Scientist: How does a small protein hold on to a surface made of a strand edge, a greasy helix face and charged loops? Exposed backbone needs hydrogen-bond partners, nonpolar groups need cover, and charges are costly to bury. Our target is an ACT domain-containing protein from Lentisphaerota.

The target sequence is: MAIRQLSIFLENRVGRLASVAKALGDAGINIRGLSVADTKDFGILRLIVDDVVAAENVLRSHDTVCQINDVTAVDVDNQPGGLAKVLTALNEAAVNVEYMYAIAEPKGVRPVMIFRFGDAKDAAMAALQKAGVHLYDEQDLLGK

The starting minibinder, 76 residues long, is: GYSLSIGEDEDGPPTASVMALASEVDEVAEDFEEQLDEAPFSEPAKRKLRRAFNDSLELVRLASDDAVAVLDLRAV

Co-folded model of the target and the binder:
């Protein structure tokens, strides 16, 4: 049930995002979703891509610090309160969410939320499944 | 639609938060410039935030049209 995310750490963010974009574009890497988060010390770029191993290799060949992290792709009911149902189930299970962001579901049912749970991943997935929340695997999400 | 907010925490740097489809990027960019022009930030802070926003758009333009981009940017 884990989705592989590419995490890219950018010091002195000026120009580095553009360089990353050029490297990935030249390699034909398709981006399915992205989150750019800025901290006071570093920028963090989070990507969901079709070929995460190829993307990692491209960026490492351009001296870019990156890693592959496991994240959870959670179906959110496309009705009012859909995200709240997910967050309530996680809160009742006392699961910490390290971060979350939205991506598009490729078959048109929206939205899909990407969550990072860290050490609590197994507890989080169990709580969501018990609440009747659908979790995607990579084949379902990326069309593999 | 998309969401865009430009602001700052008290005593913090200017920030921009965006959630948009890649296909909405031109609309977001126009709205961003309009809101930034009206914002009560120094010109150096505006330049930093604009640069961060425009650099992020380079990635968004590589994404499929239905990809969602989530941007949380700071003028630093």
């Amino acid at each position: 049930m884990a989705i592989r995310q590419l995490s890219i750490f950018l010091e002195n963010r000026v120009g580095r995002l553009a360089s990353v974009a050029k490297a990935l574009g030249d390699a034909g890497i398709n981006i399915r979703g992205l989150s750019v988060a800025d901290t006071k010390d570093f920028g963090i770029l989070r990507l969901i891509v079709d070929d995460v191993v190829a993307a990692e290799n491209v960026l490492r060949s351009h001296d870019t610090v990156c890693q592959i992290n496991d994240v959870t792709a959670v179906d959110v009911d496309n009705q009012p309160g859909g995200l709240a149902k997910v967050l309530t189930a996680l809160n009742e299970a006392a699961v910490n969410v390290e971060y979350m962001y939205a991506i598009a579901e490729p078959k048109g049912v929206r939205p899909v939320m990407i969550f990072r749970f860290g050490d609590a991943k197994d507890a989080a997935m169990a709580a969501l499944q018990k609440a009747g929340v659908h979790l995607y695997d990579e084949q379902d999400l990326l069309g593999k | 639609g998309y969401s865009l907010s430009i602001g700052e925490d008290e005593d913090g740097p200017p920030t921009a938060s965006v959630m948009a489809l890649a296909s909405e990027v031109d609309e977001v960019a126009e709205d961003f410039e309009e809101q930034l022009d009206e914002a009560p930030f120094s010109e150096p802070a505006k330049r930093k935030l604009r640069r961060a926003f425009n650099d992020s758009l380079e990635l968004v333009r590589l994404a499929s049209d239905d990809a969602v981009a989530v941007l949380d940017l700071r003028a630093v």

Colleague: All the structures and outcomes here, including any change in binding, are computed rather than measured. In the starting model, the binder's third strand pairs with the target's backbone at L34, V36 and D38. Its second helix lies against the target's helix around L17 and A21, and the loop between those binder elements meets the target's I31. Each design adds mutations to the best binder so far, the baseline.

Scientist: What does L73P do in the binder's third strand?

Colleague: It comes out far behind in the prediction. Leucine rests against the target's V36, whereas with proline the model finds no reliable placement for the binder. Proline lacks an amide hydrogen and restricts the backbone, so it probably distorts the pairing strand.

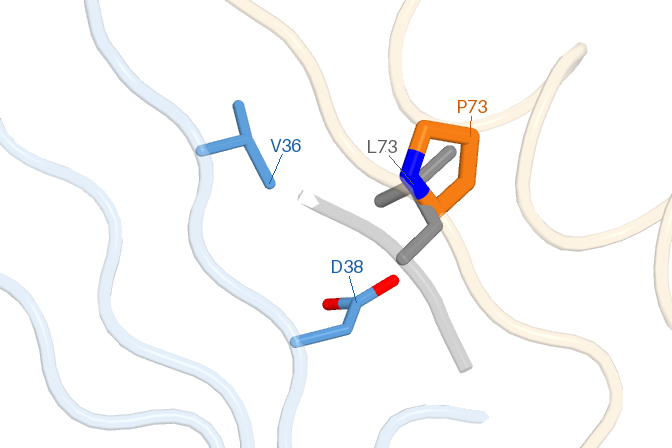
L73P near the target's V36 and D38, with the old side chain gray, the new one orange and target residues blue. In every panel, a dashed line is a polar contact in that particular model; some don't hold up in repeat predictions, and the text doesn't count them.

Scientist: How about S64E in the loop with L71H in the strand?

Colleague: That pair also lands far behind, with no dependable bound arrangement. Originally, the binder's S64 makes a backbone hydrogen bond with the target's I31, and its L71 touches the target's V36. Histidine may be too polar there, but this design cannot separate the mutations.

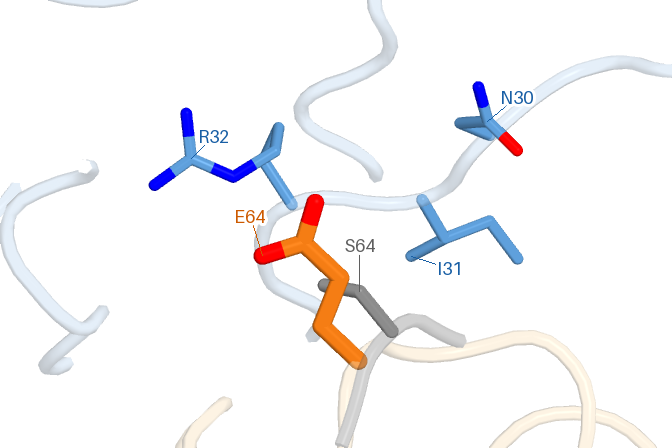
S64E beside the target's N30, I31 and R32.

Scientist: And S64E with V68I?

Colleague: This design comes out ahead in the prediction and becomes the baseline. Glutamate keeps the backbone bond and adds a salt bridge to the target's R32, despite the like charge of the target's D50 nearby. Isoleucine retains valine's backbone bond to the target's L34 and its contacts with A102, I103 and A104. Either mutation could supply the gain, and L71H now looks the likelier cause of the previous setback.

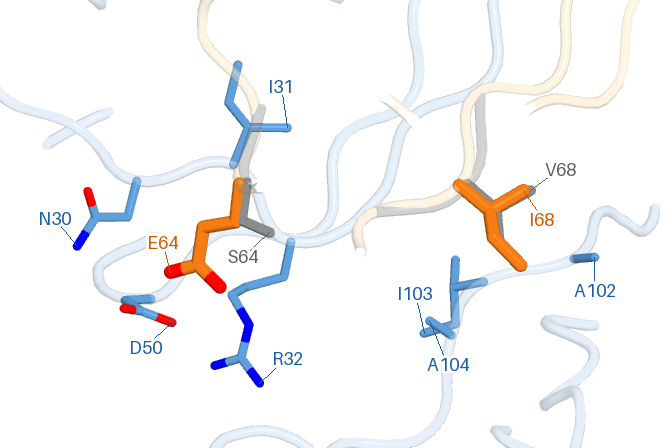
V68I and S64E with the target's I31, R32, D50 and A102 through A104.

Scientist: What happens with L59Y in the helix and A63L in the loop?

Colleague: The prediction puts them far behind, and the complex has no trustworthy geometry. The binder's L59 normally sits among nonpolar target residues such as A21 and L45, while its A63 meets the target's I31. Both replacements are larger, so crowding is plausible, from either or both.

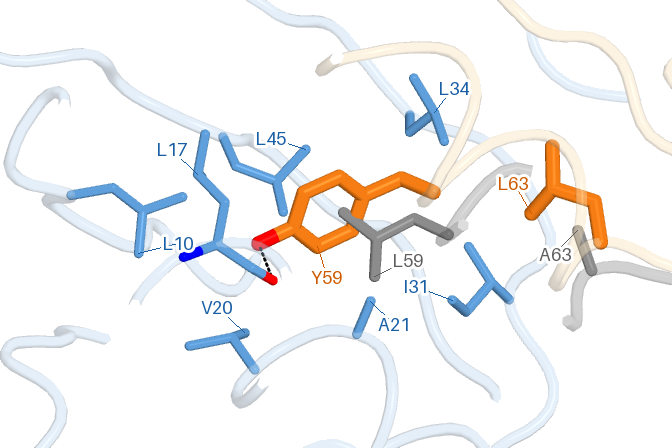
L59Y and A63L amid the target's L17, A21, I31, L34 and L45.

Scientist: And V70K, midway along the strand?

Colleague: It comes out behind. Lysine keeps valine's backbone bonds to the target's L34 and V36 and still touches S35 and Y101, but the binder's I68 loses the target's A104. A flexible, charged chain may suit this spot less than compact, strand-favoring valine.

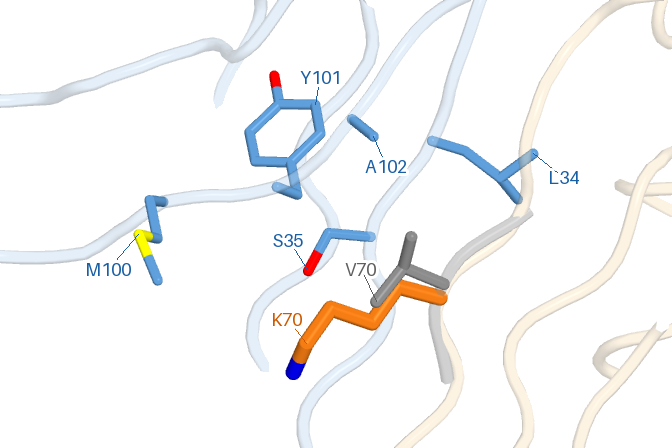
V70K near the target's L34, S35 and Y101.

Scientist: What about R74H, near the strand's end?

Colleague: Histidine falls behind in the prediction. Arginine lies along the target's D38 and T39 and hydrogen-bonds to D38. Histidine keeps T39 and bonds to the backbone of D38, but no longer nestles against that residue. Arginine's reach and positive charge may better suit this acidic neighbor.

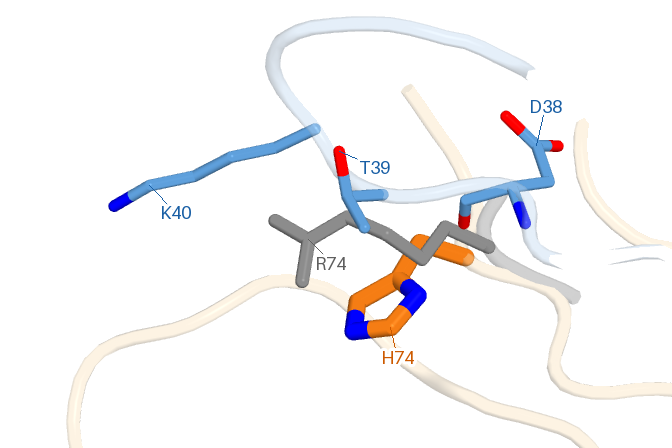
R74H beside the target's D38, T39 and K40.

Scientist: How does D72N fare in the same strand?

Colleague: It comes out ahead and joins the baseline. Aspartate and asparagine make the same backbone bonds with the target's V36 and D38, so the contacts do not explain the gain. Removing a negative charge in the neighborhood of the target's D38 is one possible reason.

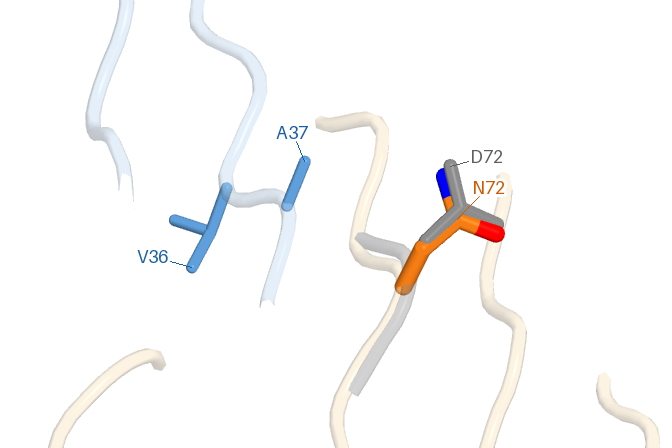
D72N next to the target's V36 and A37.

Scientist: Suppose the strand takes both A69F and L71F.

Colleague: Then the design is far behind in the prediction. The rings still meet the same target residues, L34 and V36 respectively, but the binder's E58 loses the target's A18. Extra bulk may shift the helix relative to the strand, though neither ring can be singled out.

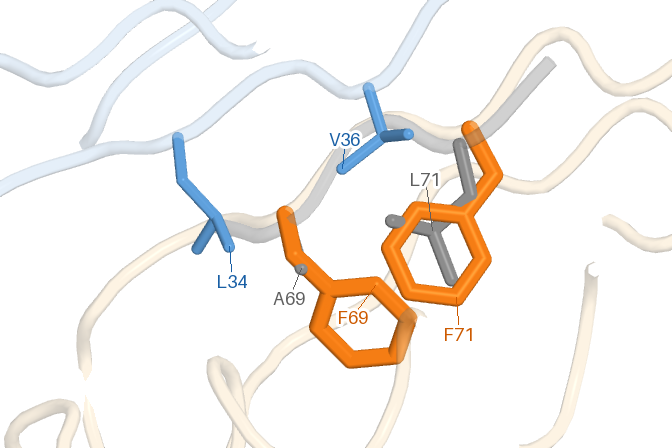
L71F and A69F against the target's L34 and V36.

Scientist: What does R61K do in the helix?

Colleague: It comes out behind. Neither side chain has a lasting contact with the target, and the binder's R74 even gains a hydrogen bond to the target's R13. The interface offers no clear explanation.

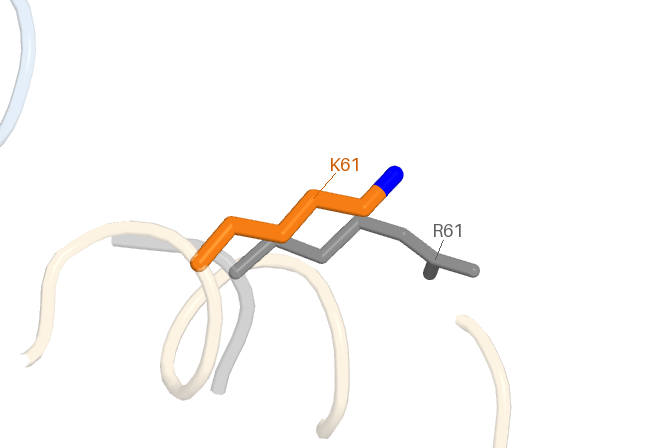
R61K, with no target residue close enough to draw.

Scientist: And A63S together with V70L?

Colleague: Together they drop far behind in the prediction. Serine still touches the target's I31, and leucine keeps valine's backbone bonds and its contacts with the target's S35 and Y101. However, the binder's L62 loses the target's I31. Added polarity in the loop or a changed shape in the strand could be responsible.

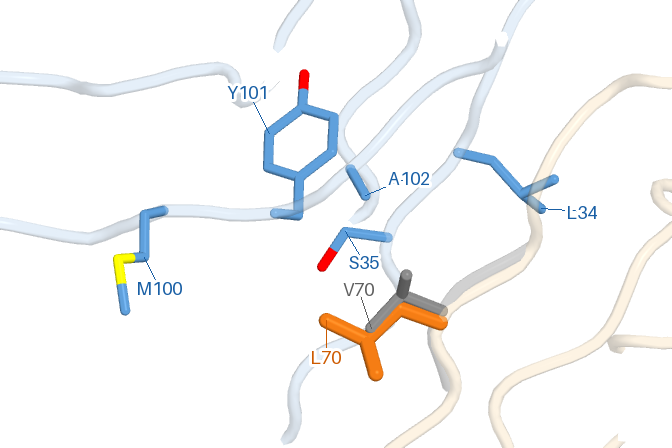
V70L near the target's L34, S35 and Y101.

Scientist: What about M19R, in the binder's second strand?

Colleague: The prediction places it behind. Methionine only grazes the target's A102, and arginine brushes both A102 and P111. Charge may be unwelcome beside these nonpolar residues, but such faint contacts explain little.

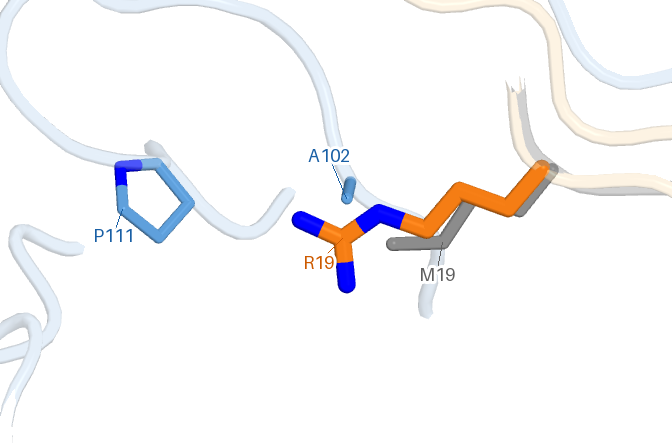
M19R near the target's A102 and P111.

Scientist: How do I68A and V70I do in the pairing strand?

Colleague: They come out far behind. The backbone bonds survive, but alanine keeps only the target's I103 from the A102 to A104 patch, and the new isoleucine loses the target's Y101 while retaining S35. Strand pairing apparently needs side-chain support, although each mutation's share is unknown.

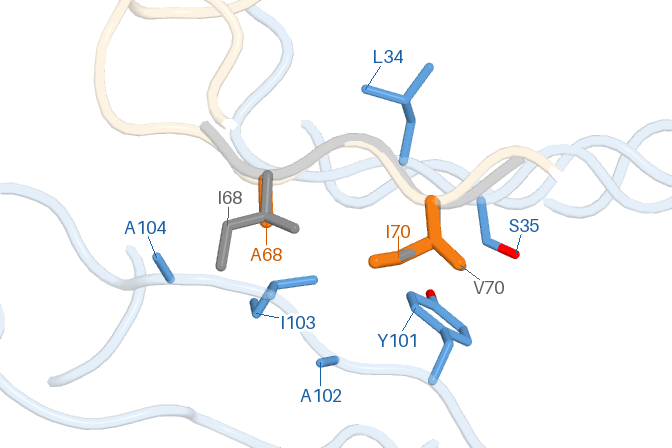
I68A and V70I with the target's L34, S35 and Y101 through A104.

Scientist: And A52R in the helix?

Colleague: It comes out about level in the prediction, so the baseline stays. Alanine has no persistent target contact, while arginine reaches the target's L17 and forms a salt bridge with D38. The cost of ordering and desolvating a long side chain may cancel that benefit.

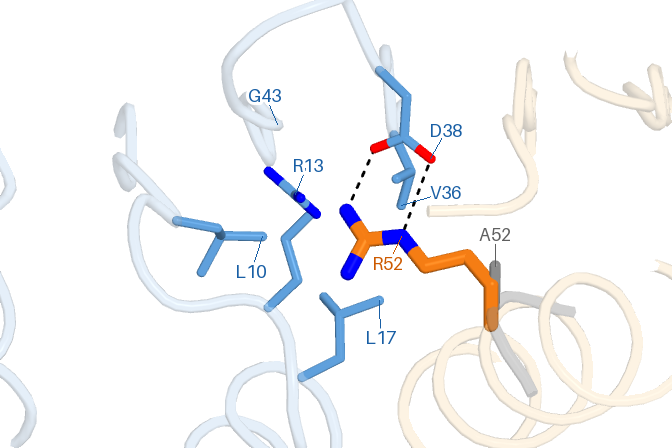
A52R among the target's R13, L17, V36 and D38.

Scientist: What comes of P13M, in the binder's second strand?

Colleague: This one moves ahead in the prediction and is carried forward. Neither residue stays in touch with the target. Elsewhere, the binder's D55 gains a hydrogen bond to the target's R16 backbone, its L62 reaches the target's L24, and its V76 meets the target's R13. Replacing proline may let the binder's fold settle differently, which would be an indirect effect.

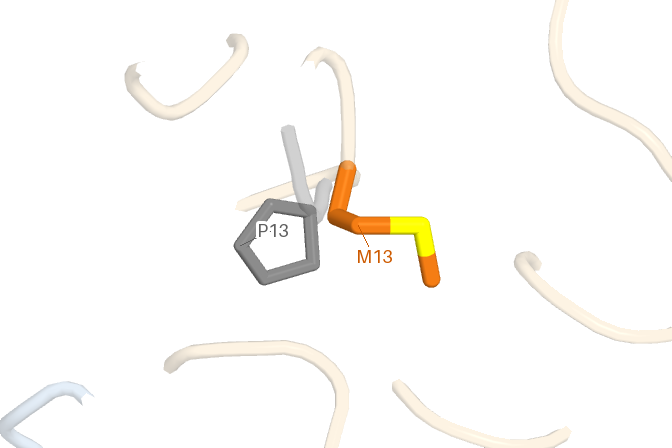
P13M, with no target residue within drawing range.

Scientist: How about L62W in the helix with L71M in the strand?

Colleague: The pair comes out far behind. Tryptophan keeps the target's A21 and G25 but loses leucine's contacts with L24 and I31, while methionine still meets the target's V36. The binder's D55 also loses its bond to the target's R16. The large ring may unseat the helix, but methionine could contribute too.

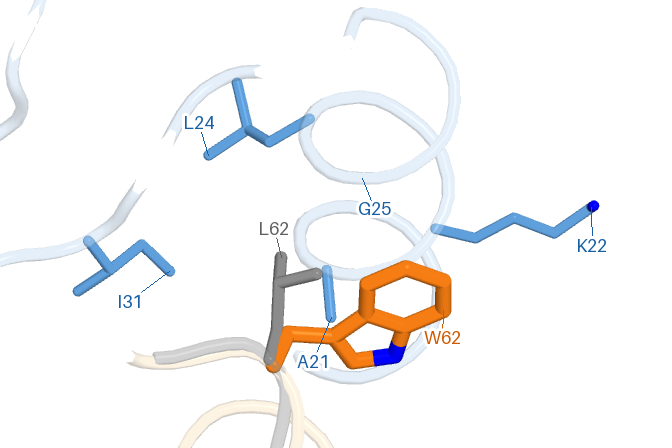
L62W beside the target's A21, L24, G25 and I31.

Scientist: What does A63S do by itself?

Colleague: Alone, it falls far behind in the prediction. Serine touches the target's I31 as alanine does, but the binder's A52 and D55 lose their hydrogen bond and salt bridge to the target's R13, and D55 also loses the target's G15. A hydroxyl in this nonpolar spot may disturb how the helix sits. That could account for the earlier result with V70L, leaving leucine's own effect unresolved.

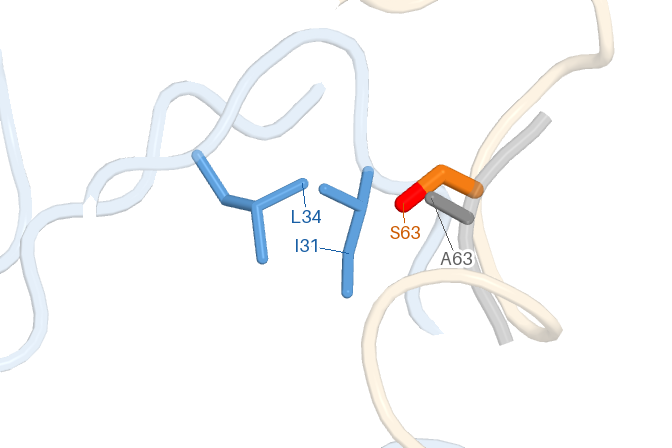
A63S near the target's I31 and L34.

Scientist: And S56A in the helix?

Colleague: Alanine comes out behind. Serine lightly touches the target's R13 and L17, whereas alanine brushes only L17. Again the binder's A52 and D55 lose their links to the target's R13, so the hydroxyl may help position that arginine.

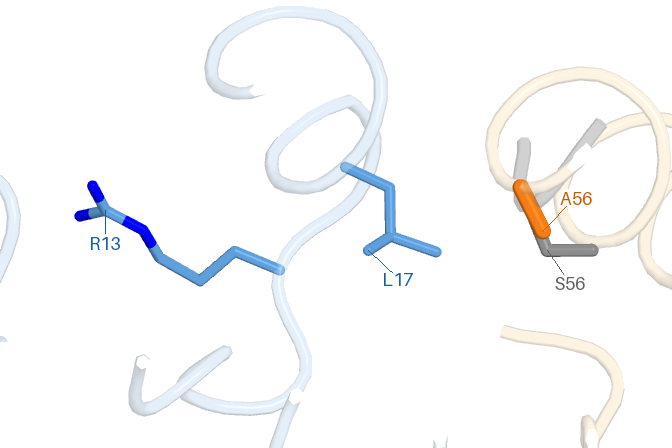
S56A beside the target's R13 and L17.

Scientist: Which design is best overall?

Colleague: The one carrying P13M, S64E, V68I and D72N. It comes out far ahead of the start in the prediction, with a confidently modelled interface.

Its sequence is: GYSLSIGEDEDGMPTASVMALASEVDEVAEDFEEQLDEAPFSEPAKRKLRRAFNDSLELVRLAEDDAIAVLNLRAV

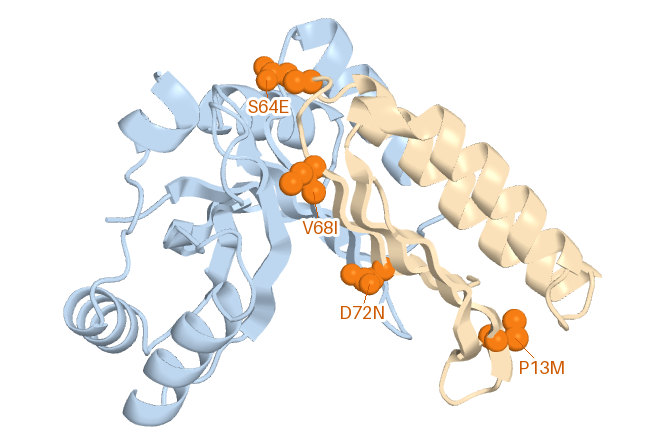
The whole final complex, with the target pale blue, the binder pale orange and side chains that differ from the start as orange spheres.

Scientist: So what does this target want from a binder?

Colleague: The predictions favor an unbroken strand whose positions 68, 70, 72 and 74 hydrogen-bond along the target's L34 to D38 edge. On that binder strand, they favor a branched nonpolar residue at 68 for the target's I103 and A104, valine at 70 for the target's Y101, neutral asparagine at 72 and arginine at 74. The binder's A69, L71 and L73 cover the target's L34 and V36.

In the binder's helix and loop, the preferred design keeps leucines at 59 and 62 and a small, nonpolar alanine at 63, covering the target's A21 and I31. Polar groups line the rim: the binder's D55 and S56 near the target's R13, and its E64 against the target's R32. Away from the interface, methionine is favored over proline at binder position 13, and arginine over lysine at 61.

The predictions argue against proline at binder position 73, serine at 63, and positive charge at 19 or 70. Designs with aromatic replacements at 59, 62, 69 or 71, or alanine at 68, also fare poorly, although those mutations appear only in pairs. An added salt bridge is no guarantee of better predicted binding.